Substitutions in a nanobody against an Acinetobacter rudis thioesterase domain-containing protein

The target is a thioesterase domain-containing protein from Acinetobacter rudis: MFDLKQLPPIHYFLHGHELNWDTKTRVLKVNYVATQAMCNPRGHIEGGMLCAMLDDTMGILAALNQAERPATTVNLHMDFYRPCQIGVVHCIASFRKEGRKILNLHSEAWQDEKMIASVDAAFLLL

The starting nanobody, numbered sequentially rather than by an antibody scheme: QVQLQESGGGLVQPGGSLRLSCAASGSIVGFLAMGWYRQAPGKQRELVAAIKIFSGTKYADSVKGRFTISRDNAKNTVYLQMNSLKPEDTAVYYCTAVDLNGKNEYWGQGTQVTVSS

Predicted structure:
Amino acid sequence: MFDLKQLPPIHYFLHGHELNWDTKTRVLKVNYVATQAMCNPRGHIEGGMLCAMLDDTMGILAALNQAERPATTVNLHMDFYRPCQIGVVHCIASFRKEGRKILNLHSEAWQDEKMIASVDAAFLLL
Amino acid sequence: QVQLQESGGGLVQPGGSLRLSCAASGSIVGFLAMGWYRQAPGKQRELVAAIKIFSGTKYADSVKGRFTISRDNAKNTVYLQMNSLKPEDTAVYYCTAVDLNGKNEYWGQGTQVTVSS
């Protein structure tokens, strides 16, 4: 049976769930679960794992672009504000610009009602 | 909540063409995938064609080169252009859609396609 329900494999690896797409504001929210396997030696979630969550969120948002074209990550600039703990991570993404060839996205990771990181990114429309 | 409305079925001679449409209405939140299944009498329902936001289009082997799926997101509509129709394409065609989280699947009521001389 062809599986129409399957999201990209990275989404399941990151335990992505509860996608919420607001068509009026064009804001996407996705939750993830940060696990013990994602921790650095100090017991905090690796920055690269948090980046992967935000890249996944922005990749989904990029696929919802008005031109209806596939998109791929060109660059990411990430700032870390607070350590990420094991547990649920709330990710939010929005467009800063929808160009003809380039999408400029912004995303934020939140935990316990505090912003823990943000990303500015560019995606190429293919 | 989400409703799918199929149209465009009917009777056509072998070698002919039909275009199926499926419009989504209701509480529209975007779709991970939209597609078409068909079921002939006495047979299991089978996937015909689908379009996914991340991975493009997929076709059953029996329809490759003859059928084309396309999507108009402004209208929340998916189309199936069916060319070079054969009697074995006779079936009820069902539109389906999957919401962005991959959990909910919606189905249309079906539209009959009959290929006969």
């Amino acid at each position: 049976m062809f599986d129409l329900k399957q999201l990209p494999p990275i989404h399941y690896f990151l335990h992505g769930h509860e996608l919420n797409w607001d068509t009026k504001t064009r804001v996407l929210k996705v939750n993830y679960v940060a696990t013990q396997a994602m921790c650095n030696p100090r017991g905090h979630i690796e920055g690269g794992m948090l980046c992967a969550m935000l890249d996944d969120t922005m990749g989904i948002l990029a696929a919802l672009n008005q031109a209806e074209r596939p998109a791929t990550t060109v660059n990411l600039h990430m700032d870390f504000y607070r350590p990420c703990q094991i547990g649920v991570v709330h990710c939010i993404a929005s467009f800063r610009k929808e160009g003809r060839k380039i999408l400029n996205l912004h995303s934020e990771a939140w935990q316990d009602e505090k912003m823990i990181a943000s990303v500015d990114a560019a995606f190429l429309l293919l | 909540q989400v409703q799918l409305q199929e149209s465009g079925g009917g009777l056509v001679q072998p070698g002919g063409s039909l275009r199926l449409s499926c419009a989504a209405s209701g509480s529209i939140v975007g779709f991970l995938a939209m597609g078409w299944y068909r079921q002939a009498p006495g047979k299991q329902r089978e996937l015909v064609a689908a379009i996914k936001i991340f991975s493009g289009t997929k076709y059953a082997d029996s329809v490759k080169g003859r059928f084309t799926i396309s999507r108009d997101n402004a209208k929340n509509t998916v189309y199936l252009q069916m060319n070079s129709l054969k009697p074995e394409d006779t079936a009820v065609y069902y539109c389906t859609a999957v919401d962005l989280n991959g959990k909910n699947e919606y189905w249309g009521q079906g539209t009959q396609v009959t290929v006969s001389s």

All structures and outcomes here are computed, and none has been confirmed by experiment.

The binder's CDR2 residue Ile53 rests against target Ala63, and its neighbor Phe54 against target Pro8, Ile60 and Ala63. In which direction does I53L+F54L push predicted binding?

Prediction: Upward, and this design becomes the incumbent, the best so far. Leu53 reaches target Leu64 as well as Ala63, while Leu54 keeps Pro8 and Ile60. Leucines may fit this nonpolar helical surface better, though the design cannot apportion credit between them.

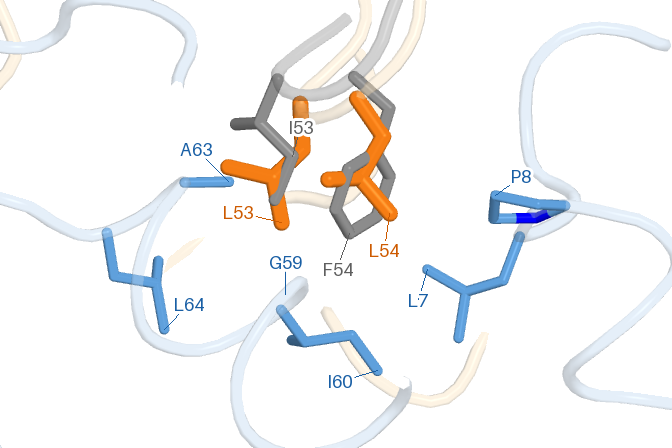
I53L+F54L near target Pro8, Ile60, Ala63 and Leu64, with old side chains gray, new ones orange and target residues blue. The close-ups each come from a single predicted structure, whose polar contacts are dashed; some don't hold up in repeat predictions, and the text doesn't count them.

In CDR3, binder Glu105 forms a salt bridge with target Lys5. Would dropping E105G from the panel mean missing a better binder?

Prediction: Yes, it binds better and becomes the incumbent. Gly105 makes no lasting contact, but the pose shifts. Binder Leu32 and Ala33 trade target Lys5 and Leu4 for Gln6, binder Tyr37 meets target Met1, and binder Leu54 leaves target Ile60. Releasing the salt bridge may let the nanobody settle more favorably.

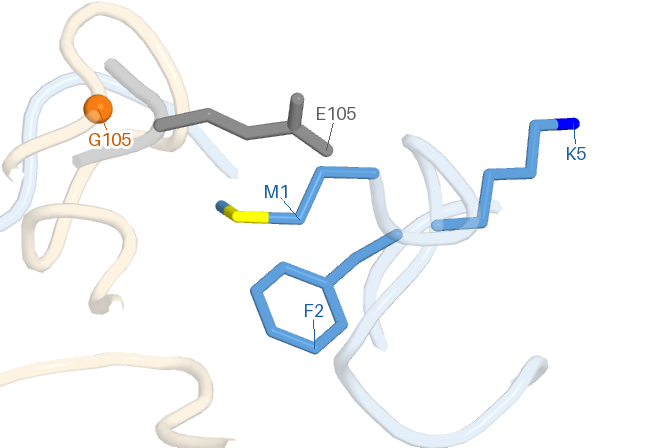
E105G beside target Met1, Phe2 and Lys5.

Binder Leu32, in CDR1, lies against target Gln6 and Leu7. Is the L32Y variant expected to bind more tightly than the incumbent?

Prediction: No, far less tightly. No reliable pose emerges, so there are no new contacts to read. The larger, rigid ring may not fit against this target loop.

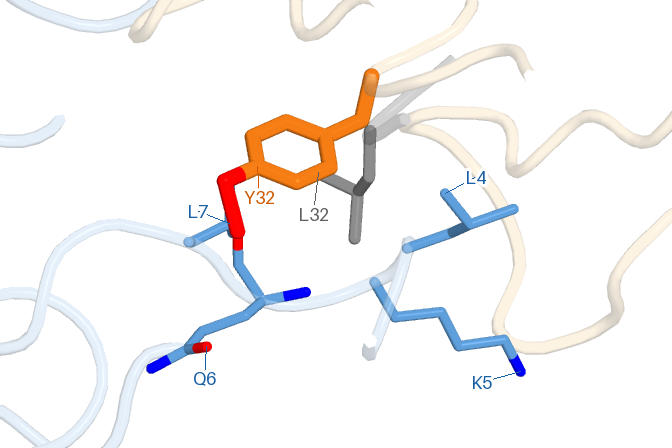
L32Y beside target Leu4, Lys5, Gln6 and Leu7.

Binder Leu54 now touches target Leu7, Pro8 and Ala63, while Leu32 still touches Gln6 and Leu7. Which way does L32Y+L54F move predicted binding?

Prediction: Sharply downward, again without a dependable pose. L32Y alone does as much, and restoring phenylalanine at 54 fails to rescue it.

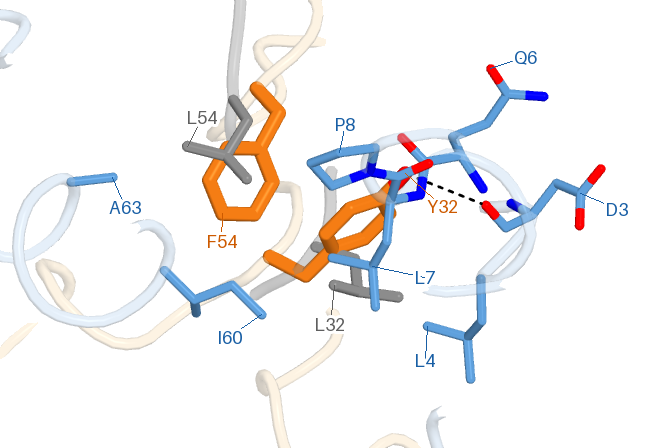
L32Y+L54F near target Gln6, Leu7, Pro8, Ile60 and Ala63.

Binder Asn101, in CDR3, contacts target Glu18 and Leu19 and hydrogen-bonds to their backbone. Another design replaces it along with Leu32, the partner of target Gln6 and Leu7. Would skipping L32I+N101V mean overlooking a better binder?

Prediction: No, binding falls steeply and the placement is uncertain. Valine's side chain cannot form hydrogen bonds, and isoleucine branches closer to the backbone than leucine. Either change could be responsible.

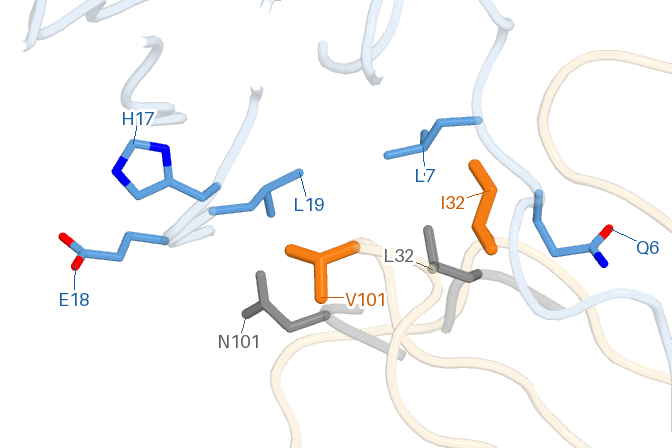
L32I+N101V near target Gln6, Leu7, Glu18 and Leu19.

Binder Gly35, in CDR1, only grazes target Phe2, and Leu100, in CDR3, leans on target Leu19. Does G35E+L100N give tighter modelled binding than the incumbent?

Prediction: No, much weaker, with no trustworthy pose. Glutamate adds bulk and charge near an aromatic ring, while asparagine makes a greasy contact polar. Both are plausible costs, but this design cannot separate them.

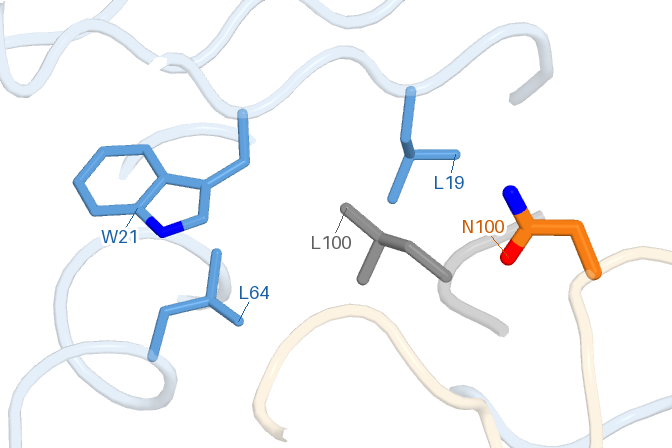
L100N, placed on the incumbent's pose, near target Leu19, Trp21 and Leu64.

Return to binder Leu54, against target Leu7, Pro8 and Ala63. Where does L54F alone send predicted binding?

Prediction: Downward. Phe54 keeps those partners and adds target Ile60, yet binder Tyr37 and Asn73 lose their hydrogen bonds to the backbone of target Met1 and Ala63, respectively. The ring may gain its extra contact by disturbing the fit elsewhere, which suggests that F54L contributes to the first design's gain.

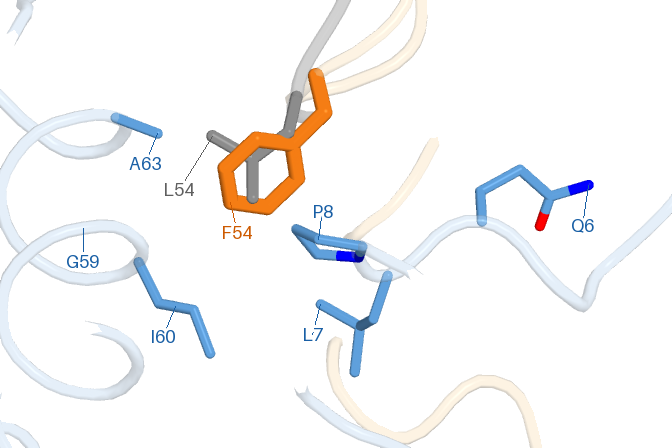
L54F among target Leu7, Pro8, Ile60 and Ala63.

Binder Asn101 still hydrogen-bonds to the backbone of target Glu18 and Leu19. Would leaving out N101S cost us a better binder?

Prediction: No, binding declines greatly. Ser101 merely brushes target Leu19, and both hydrogen bonds disappear. Polarity alone seems insufficient: the site probably needs asparagine's reach and amide group, which valine also lacks.

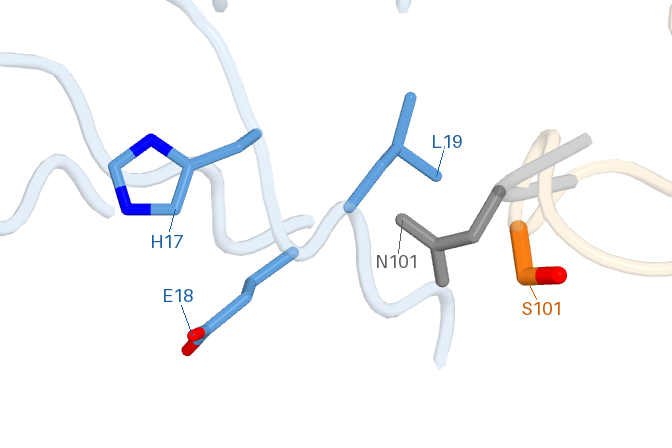
N101S beside target His17, Glu18 and Leu19.

Binder Val98, in CDR3, sits against target Met1 and Phe2, and Gly35 lies just within reach of Phe2. Should G35W+V98Y bind more tightly than the incumbent?

Prediction: No, far less tightly, and no convincing pose is found. Two large rings may crowd the target's N-terminus, though neither is tested alone.

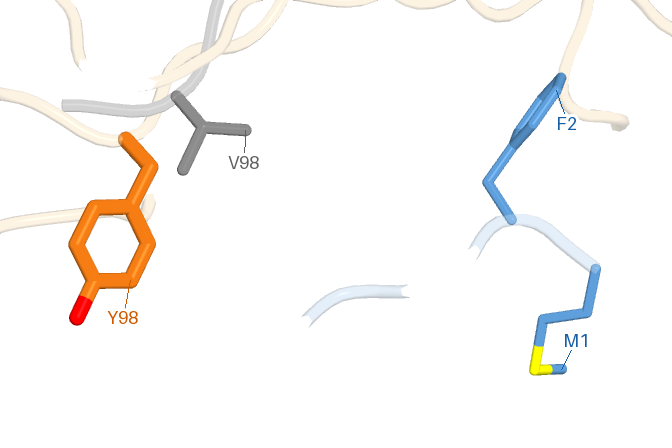
V98Y beside target Met1 and Phe2.

In CDR1, binder Val29 makes only glancing contact with target Trp21 and Thr23. In which direction does V29T push predicted binding?

Prediction: Nowhere much, so the incumbent stays. Thr29 touches the same residues just as lightly, although the pose shifts and binder Tyr37 moves from target Met1 to Phe2. Threonine's valine-like shape probably explains the tolerance.

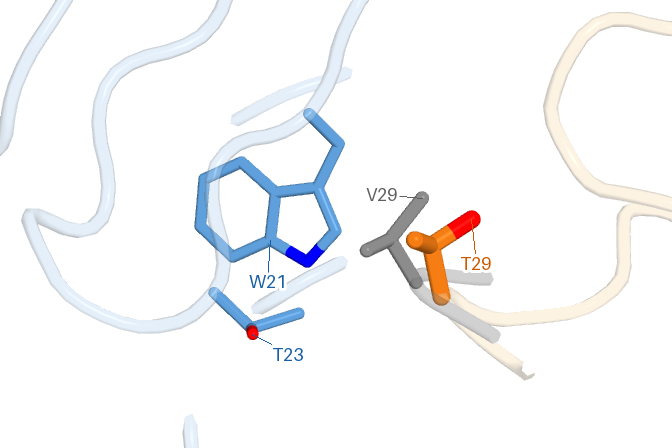
V29T beside target Trp21 and Thr23.

Binder Leu53 spans target Ala63 and Leu64. If L53V were cut from the panel, would a better binder go with it?

Prediction: No, binding declines. Val53 keeps target Ala63 but loses Leu64, and the pose shifts. The starting isoleucine also misses Leu64, so leucine's branching farther from the backbone seems to provide the needed reach.

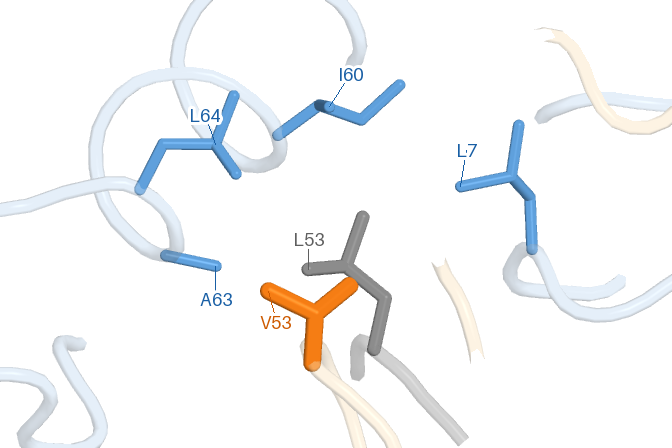
L53V near target Leu7, Ile60, Ala63 and Leu64.

Aspartate can also take the place of binder Leu53 against target Ala63 and Leu64. Is L53D expected to hold the target more tightly than the incumbent?

Prediction: No, much less tightly, with no reliable pose. Burying a negative charge against these nonpolar side chains would probably shed water without gaining a compensating partner.

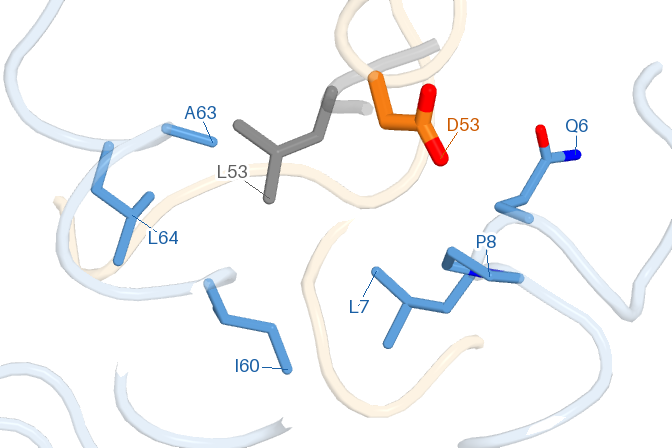
L53D, placed on the incumbent's pose, near target Ile60, Ala63 and Leu64.

Asparagine offers an uncharged replacement for binder Leu53 at the same Ala63 and Leu64 patch of the target. Which way does L53N move predicted binding?

Prediction: Steeply downward, and the pose is again unresolved. Charge alone therefore seems not to explain the aspartate result. This patch appears to want a hydrophobic partner.

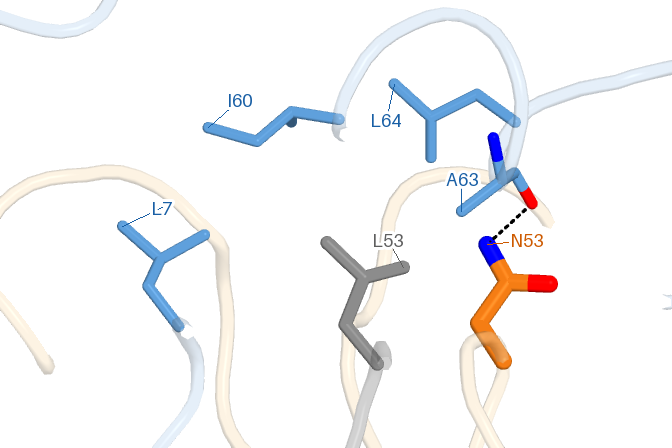
L53N near target Leu7, Ile60, Ala63 and Leu64.

Binder Val29 remains in faint contact with target Trp21 and Thr23. Would passing over V29L mean missing a better binder?

Prediction: No, binding drops sharply and no dependable pose remains. The sparse contacts do not explain this. Since threonine is tolerated, the position may need a small side chain branched near the backbone, perhaps to preserve CDR1's shape.

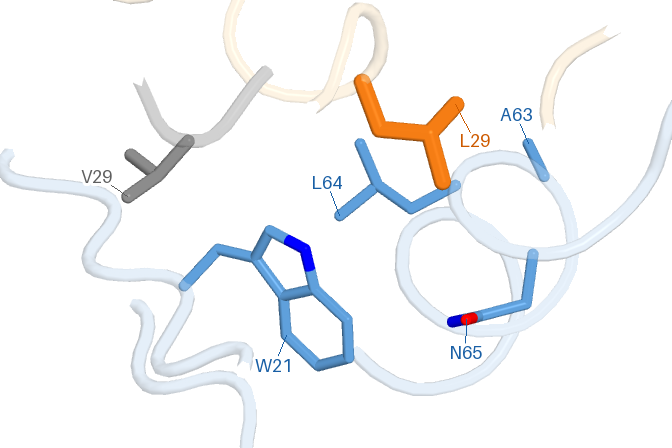
V29L, placed on the incumbent's pose, near target Trp21, Ala63 and Leu64.

At the base of CDR3, binder Thr96 touches target Met1. Does the T96V variant bind more tightly than the incumbent in the model?

Prediction: Yes, more tightly, and it becomes the incumbent. Val96 keeps the Met1 contact, with a methyl replacing the hydroxyl, which probably suits methionine's nonpolar side chain. The pose also shifts: binder Val29 settles against target Trp21, while binder Leu32 and Ala33 leave target Gln6 and return to Lys5 and Leu4. The gain may therefore be spread across the interface.

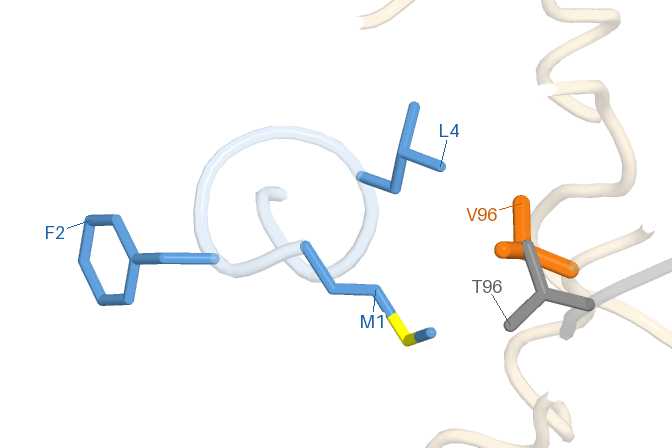
T96V beside target Met1, Phe2 and Leu4.

The best design overall carries I53L+F54L+T96V+E105G and is predicted to bind far better than the start, with a confidently modelled interface: QVQLQESGGGLVQPGGSLRLSCAASGSIVGFLAMGWYRQAPGKQRELVAAIKLLSGTKYADSVKGRFTISRDNAKNTVYLQMNSLKPEDTAVYYCVAVDLNGKNGYWGQGTQVTVSS

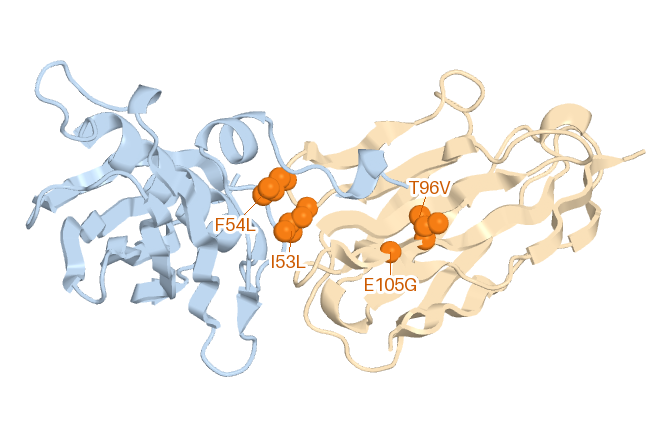
The whole final complex, with the target pale blue, the binder pale orange and side chains that differ from the start as orange spheres.

The predictions favor aliphatic side chains of well-matched size against this target. Binder Leu53 covers target Ala63 and Leu64, and Leu54 covers Pro8 and Ile60. Along the target's N-terminal stretch, binder Val96 and Val98 meet Met1, Val98 also reaches Leu4 and Lys5, and Leu32 lies against Lys5 and Leu7. Binder Leu100 contacts target Leu19, Trp21 and Leu64, though its importance is never tested alone.

The predictions also favor asparagine at binder position 101, which in the final pose hydrogen-bonds to the backbone of target Trp21. Position 29 accepts valine or threonine, and glycine at 105 does better than glutamate despite the lost salt bridge.

They disfavor polar or shorter side chains at binder position 53, tyrosine at 32, phenylalanine at 54, leucine at 29 and serine at 101. Enlarging Gly35 and replacing Val98 or Leu100 also look risky, but that evidence comes only from paired substitutions.